How can a small protein cover a hydrophobic patch while satisfying the positive charges along its rim? That is the problem on UPF0102 protein FYJ34_10840 from Eubacteriales, where a helix presents aromatic and aliphatic side chains beside lysines and arginines.

Target sequence: MAQKKRQKADTRRQTGKAYEERAAAFLQNRGYTVIERNVFSRIGEIDIVAEEGGYLVFCEVKYRRKGTFGIAAEAVDARKQKKLFYCAMEYLRQKGLQEIPCRFDVVAFDGESVEVYQNAF

Starting binder, 67 residues in three helices: MRVLTKEEFNIAYKEALAHPEKWEKVQKALDKVDEVAKKLGYLDEDELDKALNVMIDIMKEFVKENQ

In silico complex, binder last:
Amino acid sequence: MAQKKRQKADTRRQTGKAYEERAAAFLQNRGYTVIERNVFSRIGEIDIVAEEGGYLVFCEVKYRRKGTFGIAAEAVDARKQKKLFYCAMEYLRQKGLQEIPCRFDVVAFDGESVEVYQNAF
Amino acid sequence: MRVLTKEEFNIAYKEALAHPEKWEKVQKALDKVDEVAKKLGYLDEDELDKALNVMIDIMKEFVKENQ
Repeated sequence: MAQKKRQKADTRRQTGKAYEERAAAFLQNRGYTVIERNVFSRIGEIDIVAEEGGYLVFCEVKYRRKGTFGIAAEAVDARKQKKLFYCAMEYLRQKGLQEIPCRFDVVAFDGESVEVYQNAF
Repeated sequence: MRVLTKEEFNIAYKEALAHPEKWEKVQKALDKVDEVAKKLGYLDEDELDKALNVMIDIMKEFVKENQ
């Protein structure tokens, strides 16, 4: 009984942790240098900060359903974008400004499939 | 409403890197967002969004000045 309850809770935590770990590993295999994970601010979080191709990269890890909607790529929540830009600027303030350009990438999972979309937002 | 493209973000960032007074404007806007979030952010998403808009408008201004 306790093992089943712990396994259910572990599965939920493992699923979230598994996606983040898989995203980081996927990015590393694609030539990214992962710098930091789960960068928090008061209003939001950056899932992964990395360097790739001369860019400082702010990555969001998403789970999305394959081929389900017509709003996919263009339907961007403006409030979410503003929060993400704030988190990136706050990160740059706290770490010191860097003279390399920034980029915003998405690592998207569709079940077991994973893709990275560079400059996704 | 479209916020900024990633290209526009980078232009604004480069302007802040090159001009300390512009970076100071960004920092003040970040402070304002943090203050609103601390006081009202969980209770009033509209006020938080207004503070974020100030940050975005400053960045858009830098983009225009760079063109």

Every structure here, and every gain, loss or tie in binding, is computed rather than measured. Changes are always to the binder, and each trial is compared with the template, the best design so far.

## Trial 1: position 2

Binder R2, in the opening loop, has no steady target contact. What happens to binding with R2->K?

Binding probably stays level. Lysine also finds no partner, and the template stands.

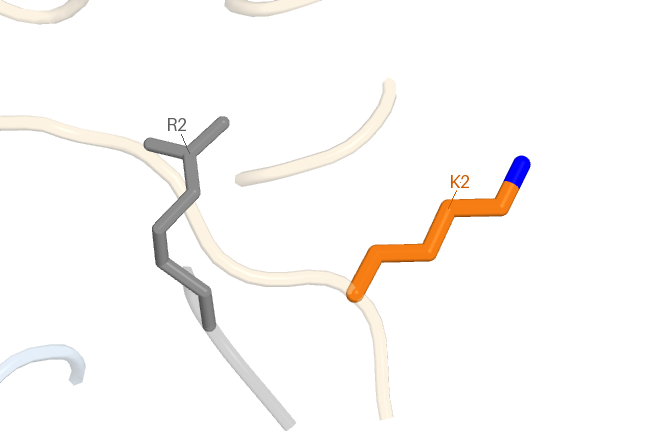
R2->K, old side chain gray and new orange, with no target residue (blue elsewhere) close enough to draw. Throughout, dashed lines are the polar contacts of just the one model drawn; only those that persist from model to model count as bonds in the text.

## Trial 2: position 4

Binder L4 rests against target F85. Any binding penalty from L4->F?

None; it's a large predicted bonus, and this becomes the template. F4 still meets F85, while binder M1 and R2 gain hydrogen bonds to target Q81 and N119, and R2 reaches target F121. Binder Q27 loses its bond to target R93. The aromatic pairing may seat the whole loop better.

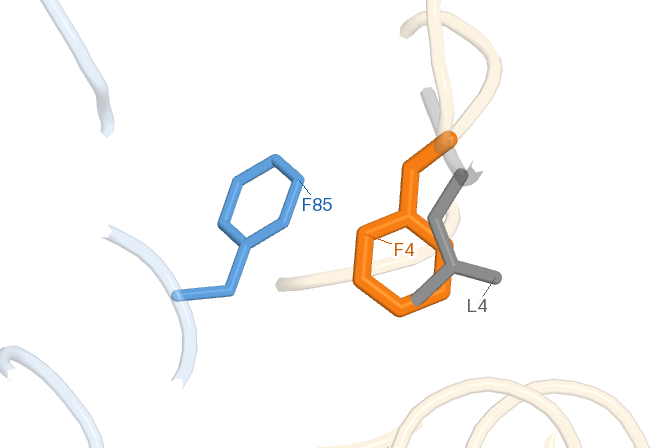
L4->F beside target F85.

## Trial 3: positions 33, 46 and 55

Binder V33 touches target Y86, D46 pairs with target R79, and M55 contacts target F85 and Y86. Would V33->N + D46->A + M55->I bind better or worse than the template?

Neither; the prediction is about the same. Of those contacts, only a graze of Y86 remains. Binder K6 gains contacts with target Y55 and R103, perhaps compensating. The changes are dropped.

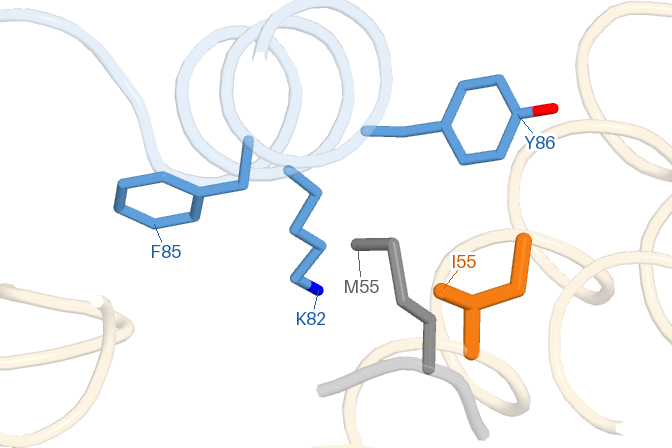
M55->I with target K82, F85 and Y86.

## Trial 4: positions 15, 39 and 53

Binder E15 and K39 lack steady contacts, while N53 hydrogen-bonds to target K82. Does E15->Q + K39->E + N53->D damage the interface?

No, binding likely holds. Q15 and E39 stay free, and D53 forms a salt bridge with K82, possibly worth no more than the neutral bond once desolvation is paid for. The template stays.

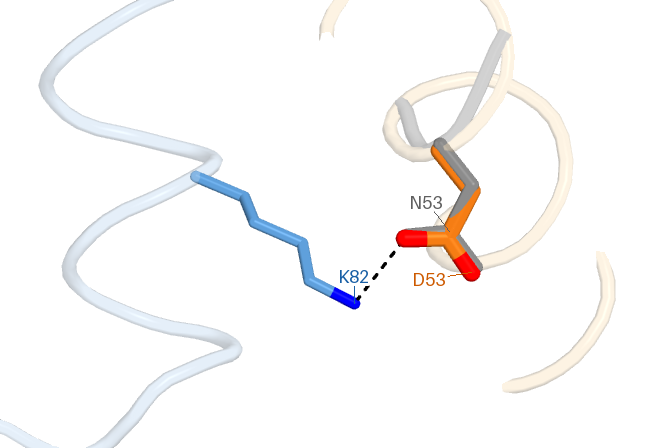
N53->D beside target K82.

## Trial 5: position 1

The backbone of binder M1 hydrogen-bonds to target Q81. Does M1->E favor or disfavor binding?

It is predicted to do neither, and is not kept. E1 makes the same bond, which presumably depends little on the side chain.

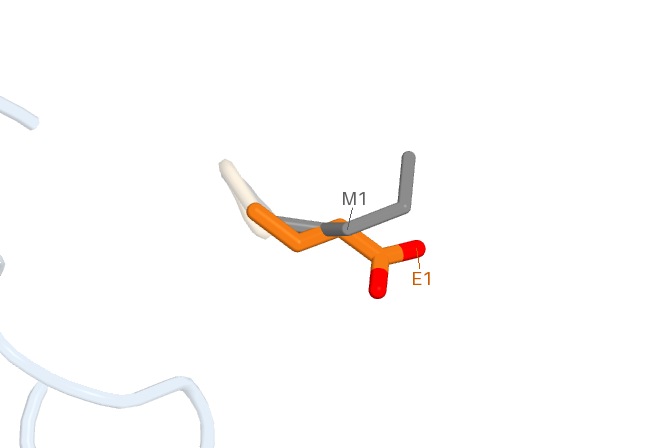
M1->E, with no target residue close enough to draw.

## Trial 6: position 2

Binder R2 now lies against target F121 and hydrogen-bonds to the backbone of target N119 and A120. Is R2->K worth synthesizing for tighter binding?

Probably not; predicted binding looks unchanged. Lysine keeps only the F121 contact, suggesting that those hydrogen bonds add little. The template is retained.

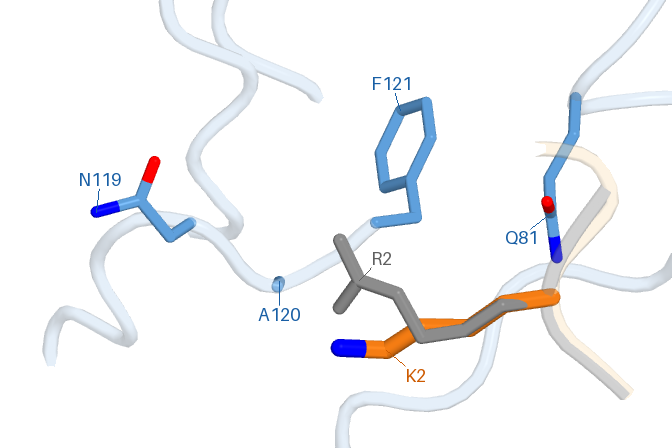
R2->K with target Q81, N119, A120 and F121.

## Trial 7: positions 2, 6 and 10

Binder R2 has those same contacts, K6 grazes target N119, and N10 touches target P101 and bonds to the target backbone at C102. What happens to binding with R2->K + K6->A + N10->D?

It probably stays level, so nothing is adopted. K2 bonds to the backbone of target A120, A6 meets N119, and D10 keeps both of asparagine's contacts, perhaps through its similar shape.

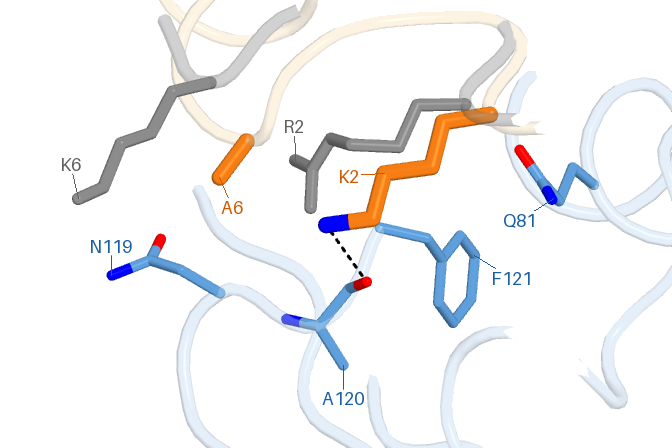
R2->K + K6->A with target Q81, N119, A120 and F121.

## Trial 8: position 46

Binder D46 forms a salt bridge with target R79. Any penalty from D46->E?

None is predicted, and no bonus either. The longer acid keeps the bridge, probably because arginine is flexible enough to meet either. D46 stays.

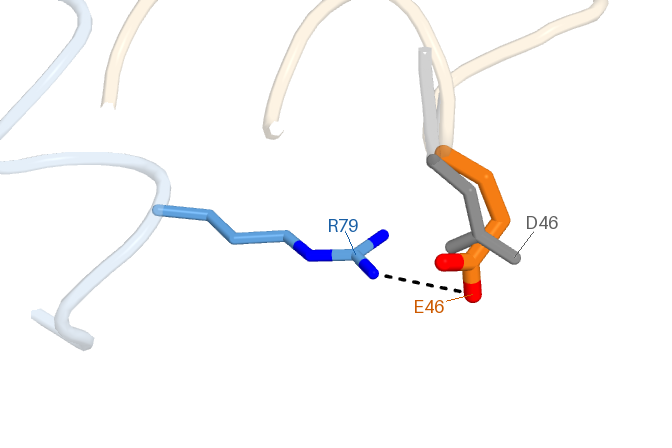
D46->E beside target R79.

## Trial 9: positions 2, 52 and 55

Binder R2 contacts the target's last three residues, L52 nestles among target I43, K82, K83 and Y86, and M55 meets target F85 and Y86. Would R2->I + L52->F + M55->Y bind better or worse than the template?

Far worse, by prediction, and it is discarded. I2 has no steady contact. F52 keeps leucine's neighbors, and the new tyrosine adds target M89 and a bond to F85's backbone. However, binder E45, L48 and I56 lose target K83, I43 and K82, respectively. The two rings may displace the third helix, though no change is isolated.

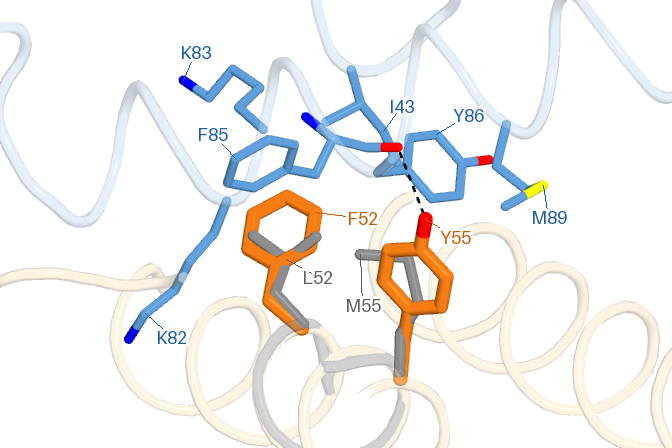
L52->F + M55->Y with target I43, K82, K83, F85, Y86 and M89.

## Trial 10: positions 4, 38 and 52

Binder F4 rests on target F85, K38 lies against like-charged target R42, and L52 touches target I43, K82, K83 and Y86. Does F4->I + K38->R + L52->M damage the interface?

Yes, binding likely suffers greatly, so the template stands. I4 still touches F85, but the loop contacts gained with phenylalanine vanish. M52 loses I43 and Y86, and R38 remains beside R42. Losing the ring is a plausible cause, given trial 2, but the other changes may contribute.

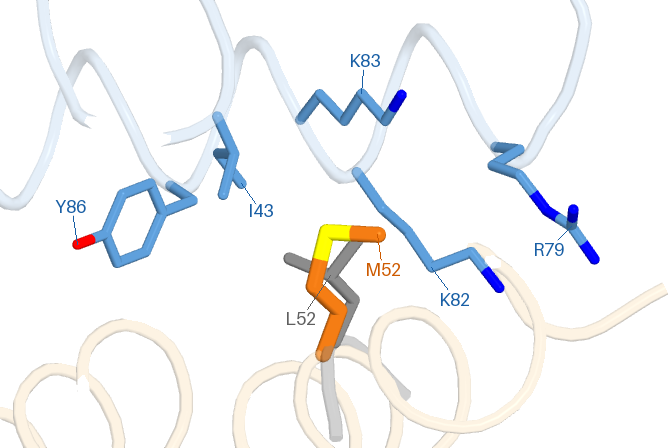
L52->M with target I43, R79, K82, K83 and Y86.

## Trial 11: positions 2, 16 and 36

Binder R2 contacts target N119, A120 and F121, whereas A16 and V36 have no steady partners. Does R2->K + A16->L + V36->E favor or disfavor binding?

It favors predicted binding, and all three changes enter the template. K2 keeps N119 and F121, L16 reaches target M89, and E36 stays free. Binder K6 gains target Y55 and R103, while binder L17 loses target L97 and E99. Since R2->K alone is neutral, leucine's added hydrophobic contact is a reasonable explanation, though it cannot be separated from V36->E.

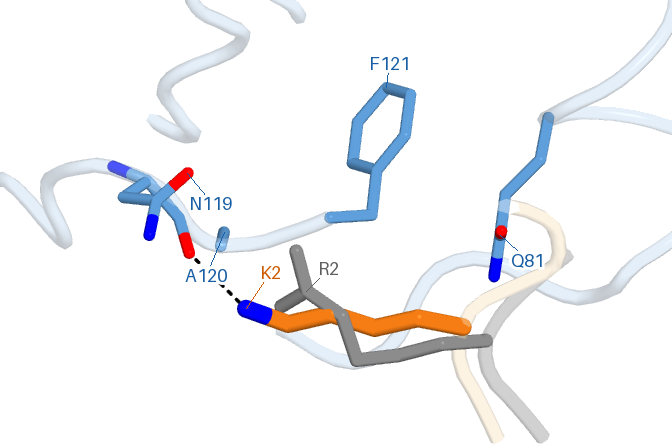
R2->K with target Q81, N119, A120 and F121.

## Trial 12: positions 4, 13 and 53

Binder F4 meets target F85, and N53 bonds to target K82. Binder Y13 touches target M89, L92, Q98 and C102 and hydrogen-bonds to the target backbone at I100. Is F4->P + Y13->M + N53->D worth synthesizing for tighter binding?

No, it is predicted to bind worse and is dropped. P4 touches F85, but binder M1 and K2 lose their hold. M13 gives up Q98 and the hydrogen bond, while D53 pairs with K82. Because trial 4 tolerates D53, suspicion falls on either or both lost rings.

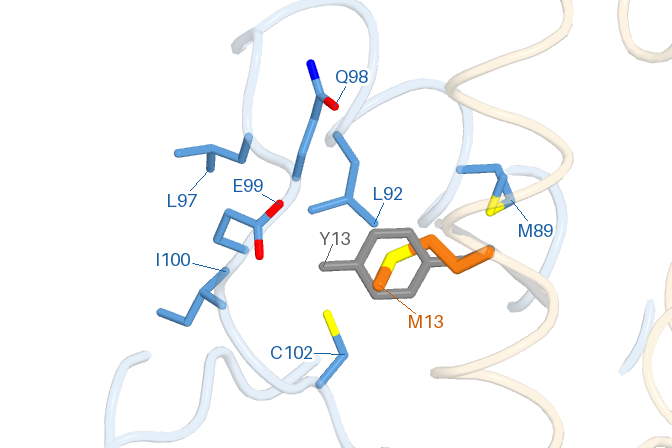
Y13->M with target M89, L92, L97, Q98, E99, I100 and C102.

## Trial 13: position 48

Binder L48 only brushes target I43 and K83. What happens to binding with L48->G?

It probably stays level. Glycine makes no steady contact, and binder F9 and Y13 slip off target M89 without evident cost. L48 seems peripheral, but remains in the template.

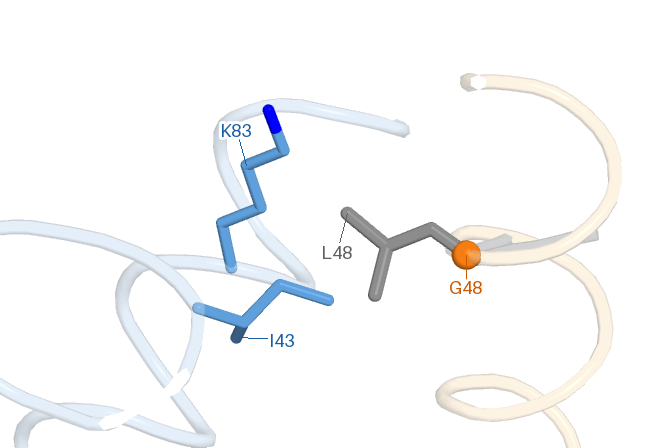
L48->G with target I43 and K83.

## Trial 14: position 14

Binder K14 leans on target E99. Any penalty from K14->I?

None is expected, nor any bonus, so K14 stays. Isoleucine also touches E99, suggesting that this contact needs no positive charge.

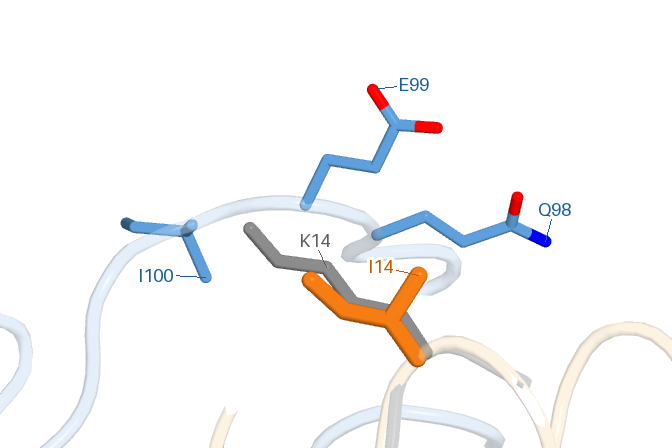
K14->I with target Q98, E99 and I100.

## Trial 15: position 18

Binder A18 scarcely reaches target Q98. Would A18->G bind better or worse than the template?

Neither; computed binding is about the same. Glycine's contact is just as faint, so the methyl group probably contributes little. The change is set aside.

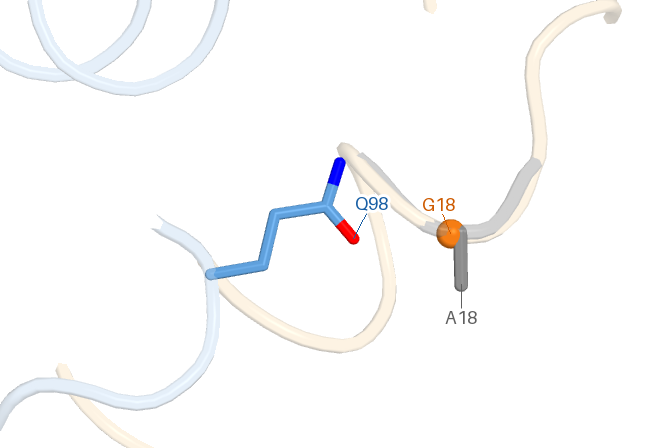
A18->G beside target Q98.

## Trial 16: positions 6, 17 and 53

Binder K6 contacts target Y55, R103 and N119, L17 touches target R93 and Q98, and N53 bonds to target K82. Does K6->E + L17->W + N53->E damage the interface?

No, binding likely holds, and the template stays. E6 hydrogen-bonds to target Y55 and N119 but leaves R103, W17 adds target M89 and G96, and E53 forms a salt bridge with K82. Binder F9 loses M89. The contacts do not clearly explain the tie.

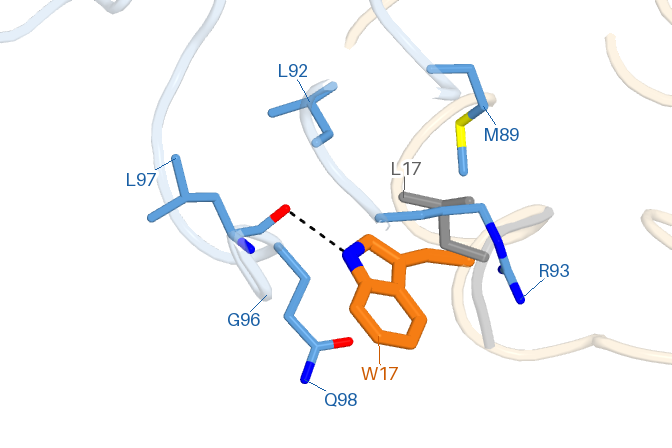
L17->W with target M89, L92, R93, G96, L97 and Q98.

## What does this target want?

The best design carries R2->K + L4->F + A16->L + V36->E and is predicted to bind far better than the start.

Final sequence: MKVFTKEEFNIAYKELLAHPEKWEKVQKALDKVDEEAKKLGYLDEDELDKALNVMIDIMKEFVKENQ

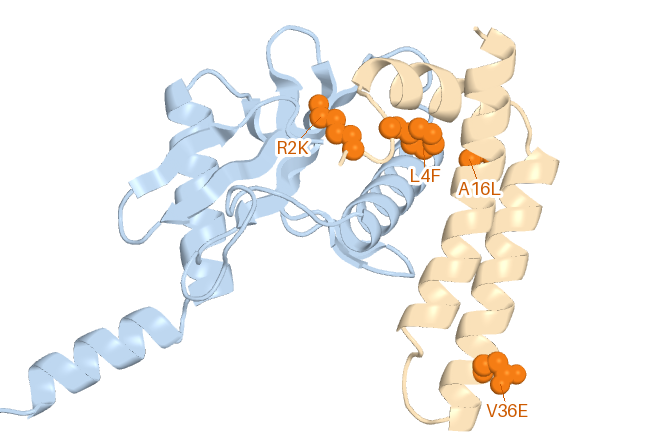
The final complex, target pale blue and binder pale orange, with side chains that differ from the start as orange spheres.

The predictions most clearly favor phenylalanine at binder position 4, against target F85. The modelled hydrophobic core also uses binder F9 and Y13 around target M89 and C102, and binder L52 between target I43 and Y86. Binder W23, L30 and M55 help cover Y86, and leucine at position 16 may usefully extend the cover over M89.

At the rim, binder acids D31, D34, E45, D46 and D49 meet target R42, R79, K82 and K83, while binder N10 and Y13 bond to the target's backbone. An extra acid at binder position 53 brings no evident gain, and positions 1, 14, 18, 46 and 48 tolerate the changes tried.

The predictions argue against giving up the ring at binder position 4. More tentatively, since these changes come only in groups, they disfavor replacing Y13 or L52, or crowding positions 52 and 55 with aromatic rings.